Designing a minibinder against flagellin

The target is flagellin from Sphingomonadales, possibly just one domain of it.

Target sequence: MLSSTDPHDAYHRVEFDARVKSASPAELVHICYDQLILSLSTALLAEQRQDSRLKSRSITRALTALMALQLGIDREHAMADLLSDFYGAAQRSILASSVKFDRECLIRIRDDFMELRAAFQL

Starting binder sequence: NNSSLWEIFFEQVDKNGPDPEARKKFLKVIDKLIDFGEKNGSTSRPKAIKALKERRAYLKEQEKKD

All structures and effects described here come from computed predictions compared with one another, and none has been measured.

1. Q: What happens on mutating the binder's glutamine 12 to leucine and valine 29 to isoleucine? Gln12, in helix 1, grazes target Gln121, while Val29, in helix 2, rests on target Leu116 and Ala119. A: The pair is predicted to impair binding greatly, so the starting design remains the running best. Leu12 packs against Gln121, Ile29 adds target Glu115, and binder Lys28 gains a salt bridge to Glu115. These added contacts do not explain the loss.

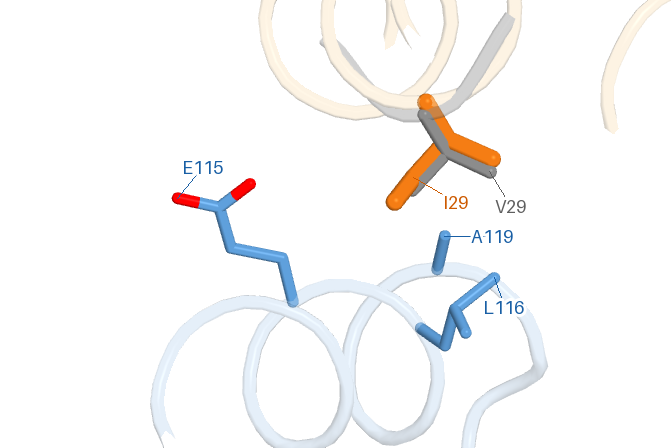
Valine 29 to isoleucine beside target Glu115, Leu116 and Ala119, with the old side chain gray, the new one orange and target residues blue. Only one of the repeated predictions is pictured each time, with dashes for its possible hydrogen bonds; the description keeps to bonds found in a majority of the models.

2. Q: How does the binder fare with leucine 5 to phenylalanine and leucine 33 to aspartate? Leu5, in helix 1, touches target Val29 and Phe120; Leu33, in helix 2, touches target Phe86. A: It is expected to be a much weaker binder, and both mutations are dropped. No reliable bound arrangement emerges. A charge beside an aromatic ring is probably costly, and Phe5 may be too bulky.

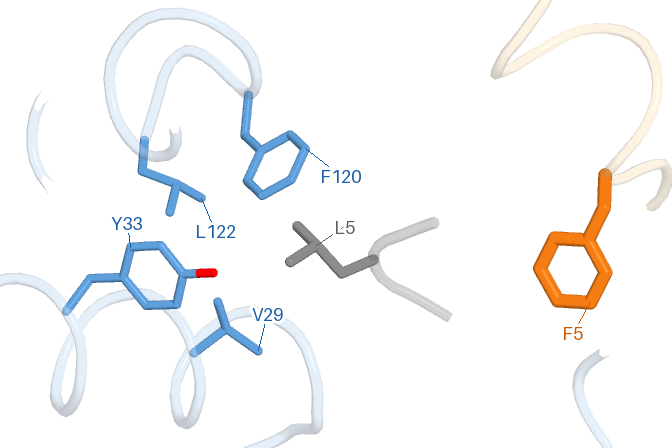
Leucine 5 to phenylalanine, overlaid on the earlier pose, near target Val29, Tyr33 and Phe120.

3. Q: What about leucine 5 to lysine with phenylalanine 36 to histidine? Leu5 meets target Val29 and Phe120, and Phe36, in helix 2, covers target Leu82, Asp85, Phe86 and Ala89. A: These mutations are predicted to be very harmful and are not kept. The binder cannot be placed with confidence, plausibly because two largely nonpolar patches now face polar side chains.

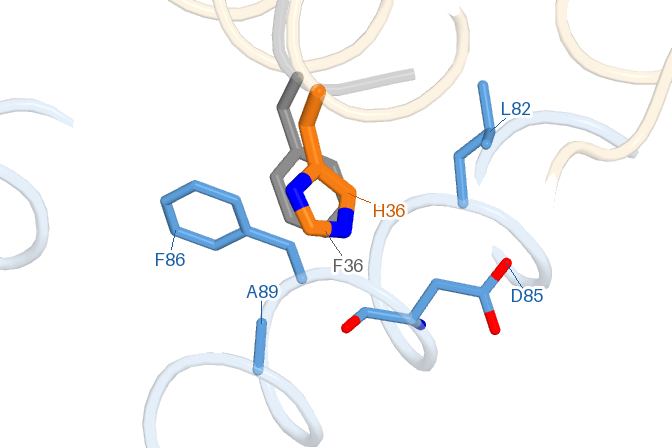
Phenylalanine 36 to histidine near target Leu82, Asp85, Phe86 and Ala89.

4. Q: What follows from serine 3 to glycine and arginine 45 to serine, both in loops? Ser3 has no lasting target contact; Arg45 lies against target Asp81 and Leu82 and forms a salt bridge with Asp85. A: This trial is predicted to improve binding and becomes the running best. Gly3 brushes target Asp74 and His77, Ser45 brushes Ala78, Asp81 and Leu82, and binder Ile49 now reaches Leu82. The salt bridge appears dispensable, and smaller side chains may let the binder settle more easily.

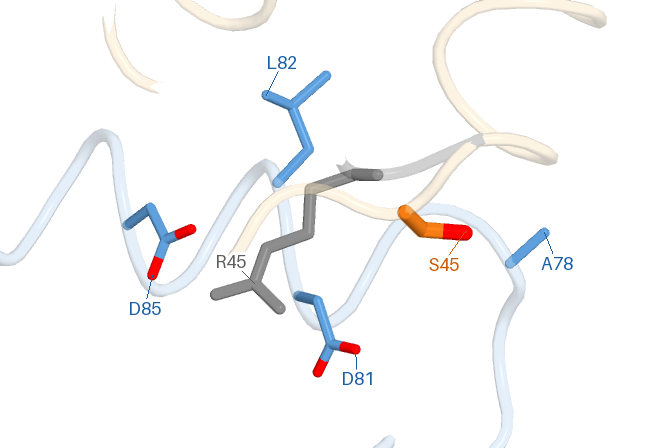
Arginine 45 to serine near target Ala78, Asp81, Leu82 and Asp85.

5. Q: What do leucine 5 to alanine and asparagine 16 to histidine do in helix 1? Leu5 sits on target Val29 and Phe120, while Asn16 makes no consistent contact. A: The variant is expected to be a stronger binder and takes over as the running best. Ala5 touches target Pro25 and Val29, and His16 stays unengaged. Binder Trp6 gains target Leu116, though Glu7 stops packing on target His77 and Ile49 leaves Leu82. A small residue at 5 may let Trp6 sit deeper, but neither mutation is tested alone.

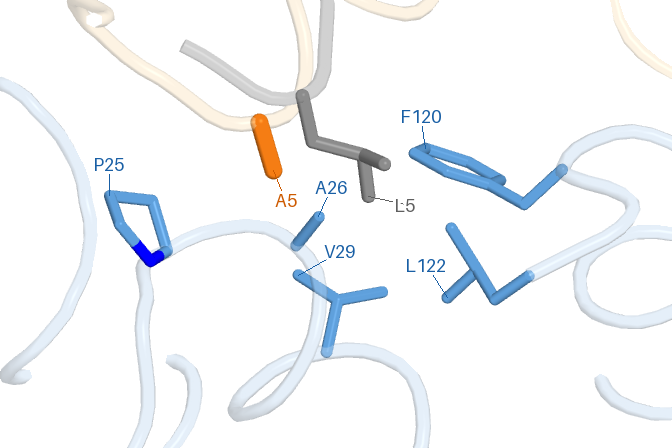
Leucine 5 to alanine near target Pro25, Val29 and Phe120.

6. Q: How do glutamate 7 to aspartate and proline 18 to serine compare? Glu7, in helix 1, hydrogen bonds to target His77, including through a backbone bond; Pro18, in a loop, has no regular partner. A: The pair is predicted to be harmless but no better, so the running best stays. Asp7 keeps one kind of bond to His77 but loses the backbone one, and Ser18 remains unengaged. Binder Lys32 gains target Phe86 and binder Ser42 bonds to target Asp85, perhaps balancing the loss.

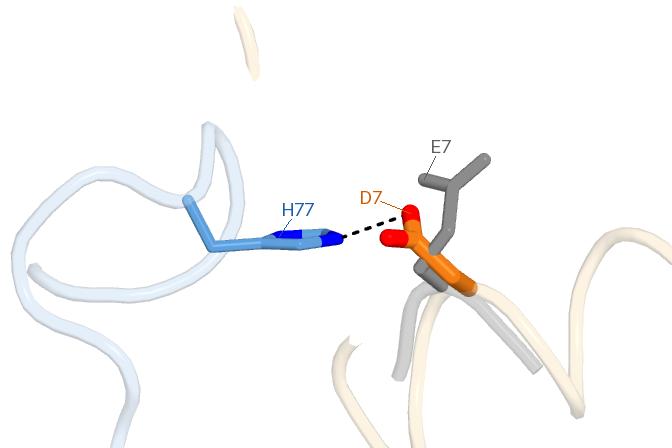
Glutamate 7 to aspartate beside target His77.

7. Q: What comes of serine 4 to aspartate and phenylalanine 26 to lysine? Ser4, in the opening loop, touches target Asp74, and Phe26, in helix 2, touches target Ala119. A: Binding is predicted to be impaired, and neither is kept. Asp4 meets target Pro25 but lies near Asp74, where like charges may repel. Lys26 trades ring packing for a hydrogen bond to the Ala119 backbone, possibly a poor exchange.

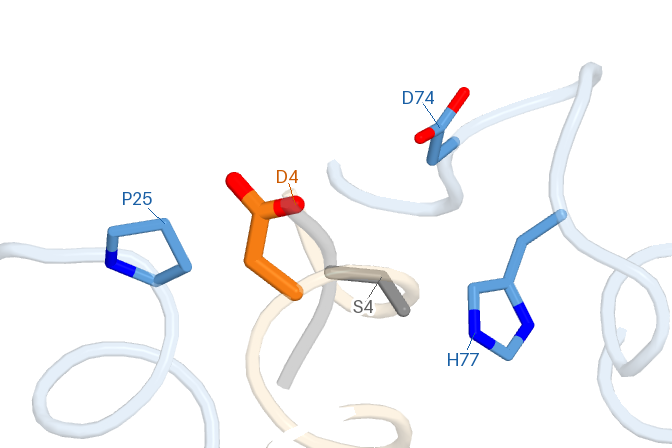
Serine 4 to aspartate near target Pro25, Asp74 and His77.

8. Q: What is the effect of tryptophan 6 to phenylalanine with glutamate 7 to glutamine? Trp6, in helix 1, spans target Met79, Leu83, Leu116 and Phe120, while Glu7 bonds to target His77. A: A much weaker binder is expected, and it is set aside. Phe6 no longer reaches Leu116, and Gln7 only skims His77. An underfilled hydrophobic site and the lost hydrogen bonds could both contribute.

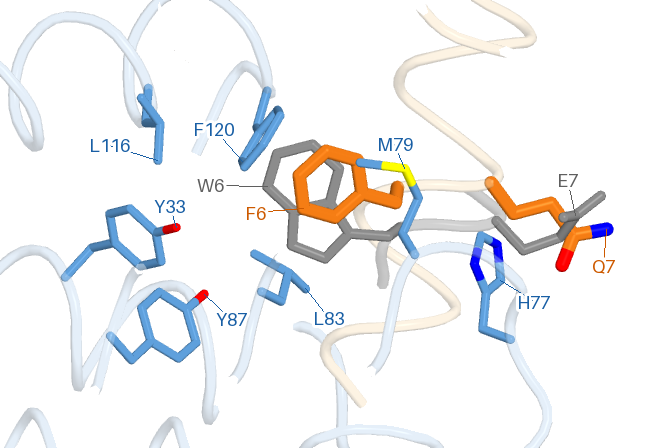
Tryptophan 6 to phenylalanine and glutamate 7 to glutamine near target His77, Met79, Leu83, Leu116 and Phe120.

9. Q: How does the design respond to phenylalanine 36 to tyrosine and leucine 52 to phenylalanine? Phe36 covers target Leu82, Asp85, Phe86 and Ala89; Leu52, in helix 3, touches target Met79. A: The mutations are predicted to impair binding severely and are discarded. Tyr36 bonds to the Asp85 backbone but loses Ala89, while Phe52 adds Leu82. The larger side chains may disturb an already close fit.

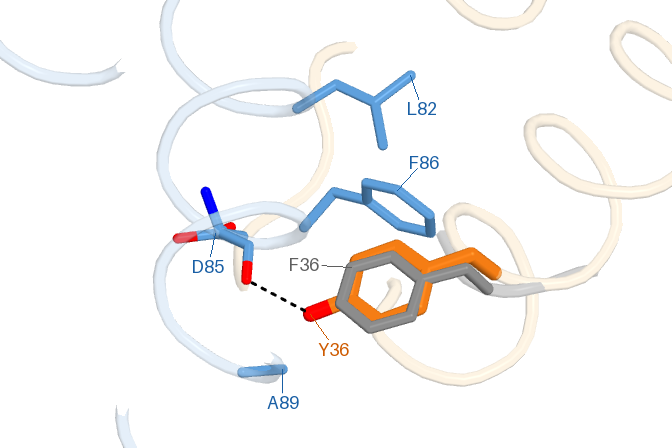
Phenylalanine 36 to tyrosine near target Leu82, Asp85, Phe86 and Ala89.

10. Q: What results from asparagine 2 to glutamine and alanine 48 to valine? Asn2, in the opening loop, has no settled contact; Ala48, in helix 3, nestles against target Met79 and Leu82. A: This pair is predicted to be harmful and is left behind. Gln2 touches target Val29, Gly72, Ile73 and Tyr87, with hydrogen bonds to Leu69, Gly72 and Tyr87. However, Val48 meets only target Ala78, binder Leu52 loses Met79, and binder Ala5 loses target Val29. Valine's bulk may displace helix 3.

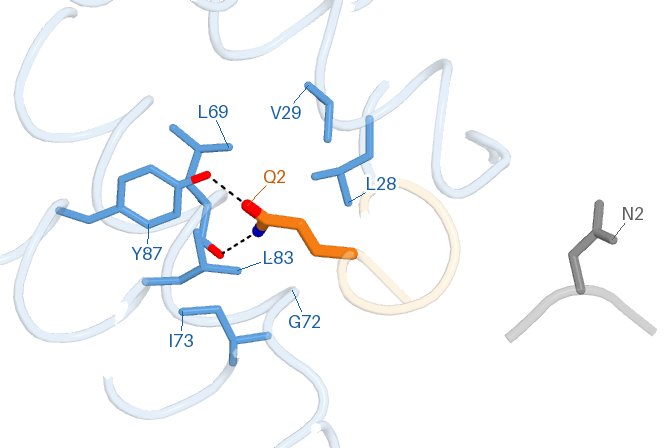
Asparagine 2 to glutamine, with the old binder overlaid on the new pose, near target Val29, Leu69, Gly72, Ile73 and Tyr87.

11. Q: What about lysine 28 to glutamine and leucine 52 to glutamine? Lys28, in helix 2, just reaches target Glu115, and Leu52 rests on target Met79. A: The variant is expected to bind far more weakly and is not adopted. Its position on the target is uncertain. Losing a nonpolar partner for Met79 is a plausible cause, though the lost charge may also matter.

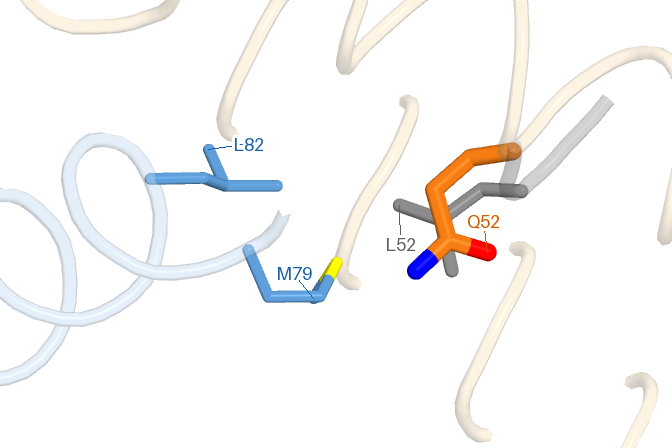
Leucine 52 to glutamine, overlaid on the earlier pose, near target Met79 and Leu82.

12. Q: What do lysine 32 to isoleucine and serine 45 to lysine bring? Lys32, in helix 2, forms salt bridges with target Asp112 and Glu115, while Ser45 touches target Leu82. A: They are predicted to impair binding, leaving the running best unchanged. Ile32 contacts target Phe86, Asp112, Glu115 and Leu116 but cannot pair with the acids. Lys45 lies along Asp81, Leu82 and Asp85 and restores the Asp85 salt bridge, which seems a poor substitute for those lost.

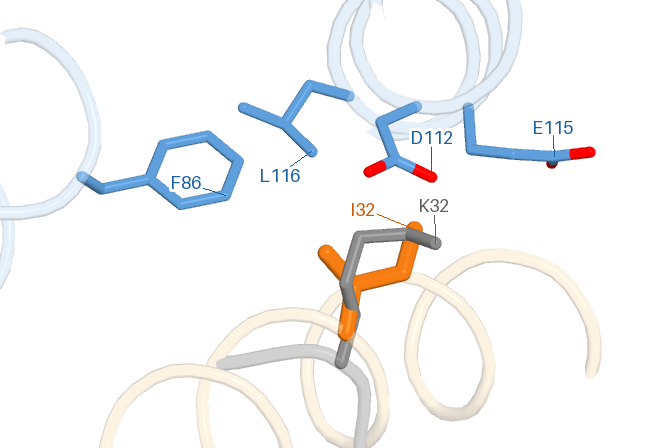
Lysine 32 to isoleucine near target Phe86, Asp112, Glu115 and Leu116.

13. Q: How do phenylalanine 9 to tyrosine and leucine 33 to methionine fare? Phe9, in helix 1, leans on target Phe120, and Leu33 on target Phe86. A: The predicted harm is large, and both are dropped. Tyr9 adds target Ala119 and Met33 adds target Leu82, but binder Lys25 loses target Ala118 and Ala119. The new hydroxyl may crowd that edge of the interface.

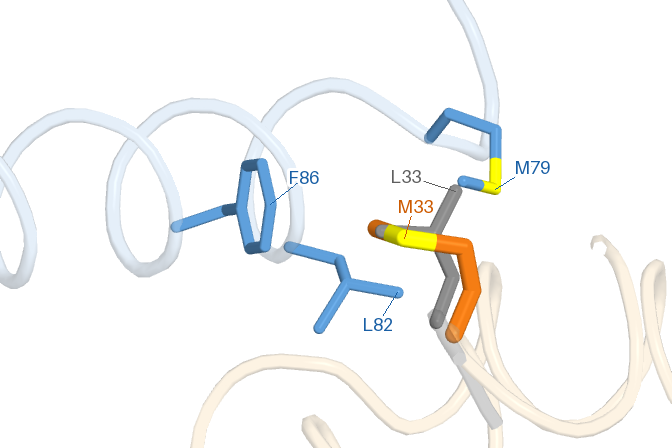
Leucine 33 to methionine near target Met79, Leu82 and Phe86.

14. Q: What if phenylalanine 9 to tyrosine accompanies phenylalanine 36 to tyrosine? Phe9 meets target Phe120, and Phe36 covers the patch around target Phe86. A: A far weaker binder is expected, so the running best holds. No dependable binding pose is found. Only two hydroxyls are added, suggesting that at least one site has little tolerance for extra size or polarity.

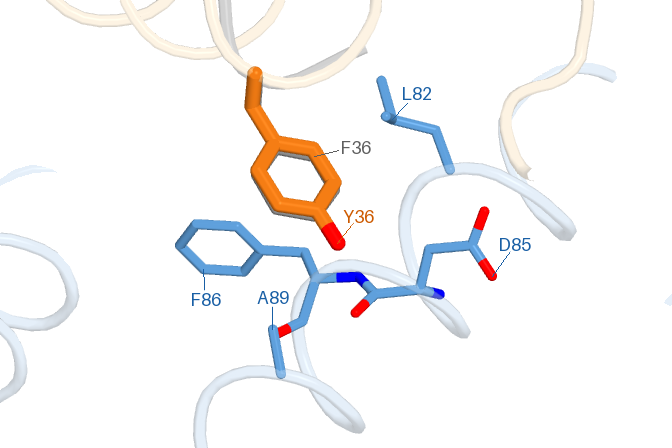
Phenylalanine 36 to tyrosine beside target Leu82, Asp85, Phe86 and Ala89.

15. Q: What follows from phenylalanine 10 to arginine and phenylalanine 26 to tyrosine? Phe10, in helix 1, lies on target His77 and Met79; Phe26 lies on target Ala119. A: The pair is predicted to be highly harmful and is rejected. Tyr26 keeps Ala119, but Arg10 finds no stable partner, and binder Trp6 slips off target Leu116 and Phe120 and onto His77. Phe10 may help hold helix 1 in place.

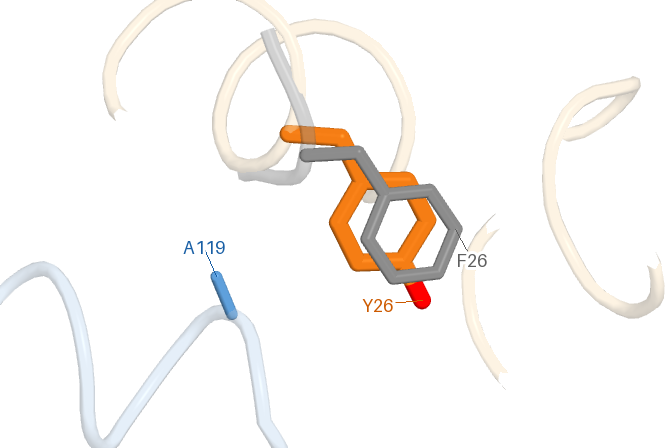
Phenylalanine 26 to tyrosine beside target Ala119.

16. Q: What happens with phenylalanine 9 to tyrosine and leucine 33 to arginine? The original residues contact target Phe120 and Phe86, respectively. A: Binding is predicted to be sharply impaired, and the variant is dropped. The binder has no trustworthy placement. Arginine, like aspartate, probably suits this nonpolar site poorly, although Tyr9 could also be responsible.

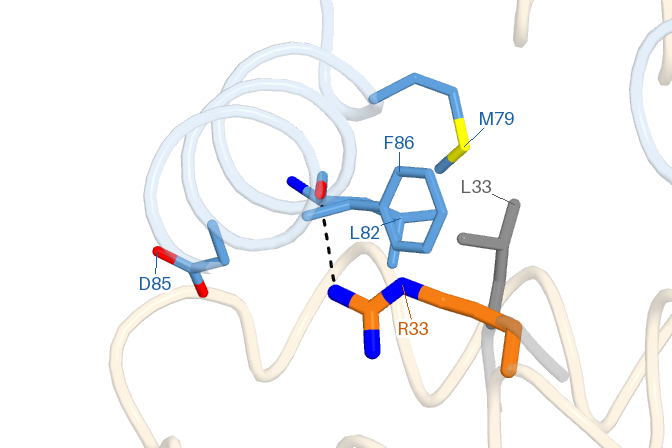
Leucine 33 to arginine near target Met79, Leu82, Asp85 and Phe86.

17. Q: How do serine 4 to asparagine and phenylalanine 36 to leucine compare with the running best? Ser4 touches target Asp74; Phe36 spans target Leu82, Asp85, Phe86 and Ala89. A: This is expected to be a weaker binder and is not carried forward. Asn4 moves to target Pro25, as aspartate does, and Leu36 misses Ala89. Leucine stays hydrophobic but may cover the patch less fully.

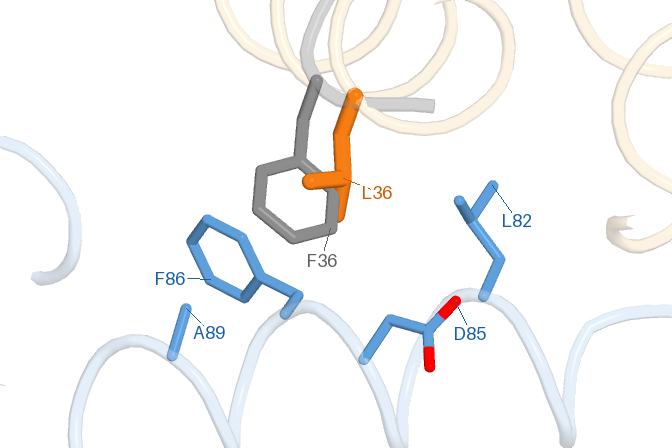
Phenylalanine 36 to leucine near target Leu82, Asp85, Phe86 and Ala89.

18. Q: What about tryptophan 6 to phenylalanine with glutamate 7 to leucine? Trp6 touches target Met79, Leu83, Leu116 and Phe120, and Glu7 bonds to target His77. A: The mutations are predicted to impair binding heavily, and neither stays. Phe6 again misses Leu116, while Leu7 packs against His77 without hydrogen bonds. Both losses echo trial 8, so their effects cannot be separated.

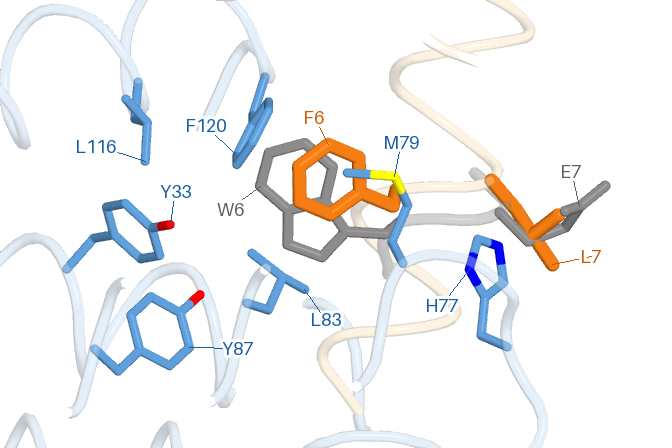
Tryptophan 6 to phenylalanine and glutamate 7 to leucine near target His77, Met79, Leu83, Leu116 and Phe120.

19. Q: What comes of phenylalanine 9 to methionine and lysine 47 to glutamine? Phe9 rests on target Phe120, and Lys47, in helix 3, grazes target Ala78. A: The pair is predicted to be harmful and is not kept. Met9 touches target Ala119 as well as Phe120, and Gln47 still only grazes Ala78. A flexible chain may match Phe120 less well than a plain aromatic ring.

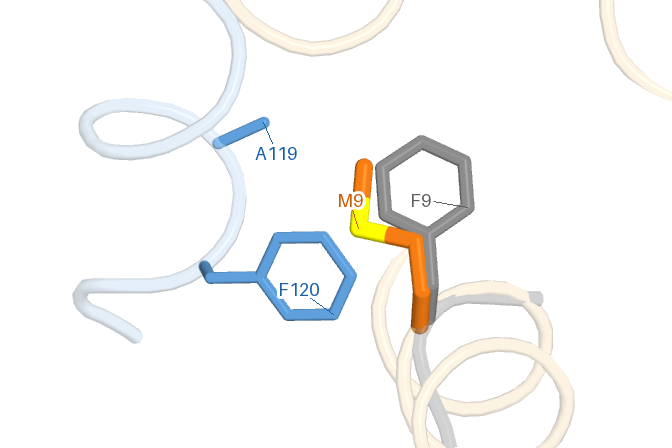
Phenylalanine 9 to methionine near target Ala119 and Phe120.

The best design overall comes from trial 5 and is expected to be a much stronger binder than the start. It carries serine 3 to glycine, leucine 5 to alanine, asparagine 16 to histidine and arginine 45 to serine.

Final binder sequence: NNGSAWEIFFEQVDKHGPDPEARKKFLKVIDKLIDFGEKNGSTSSPKAIKALKERRAYLKEQEKKD

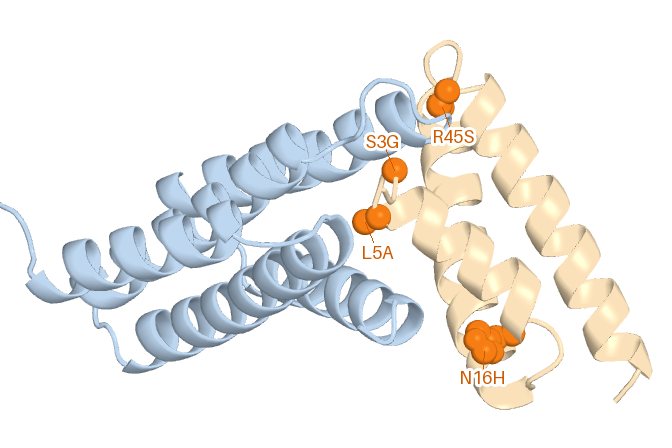
The final complex, with the target pale blue, the binder pale orange and the side chains changed from the start as orange spheres.

What does this target want from a binder? Because mutations come in pairs, preferences at single positions are inferences. The predictions favor a hydrophobic core: binder Trp6 across target Met79, Leu83, Leu116 and Phe120, Phe9 on Phe120, and Phe10 on His77 and Met79. Binder Leu33 and Phe36 cover the target's Phe86 region, Phe26 and Val29 meet target Ala119, and Leu52 meets target Met79.

Around that core, they favor binder Lys32 paired with target Asp112 and Glu115, and an acidic residue at 7 bonding to target His77. Small side chains suit binder positions 3, 4, 5, 45 and 48. The predictions argue against charged or polar residues in the core, tyrosine at 9 or 36, a smaller ring at 6, and negative charge beside target Asp74. Extra contacts are a poor guide when they come at the expense of the existing fit.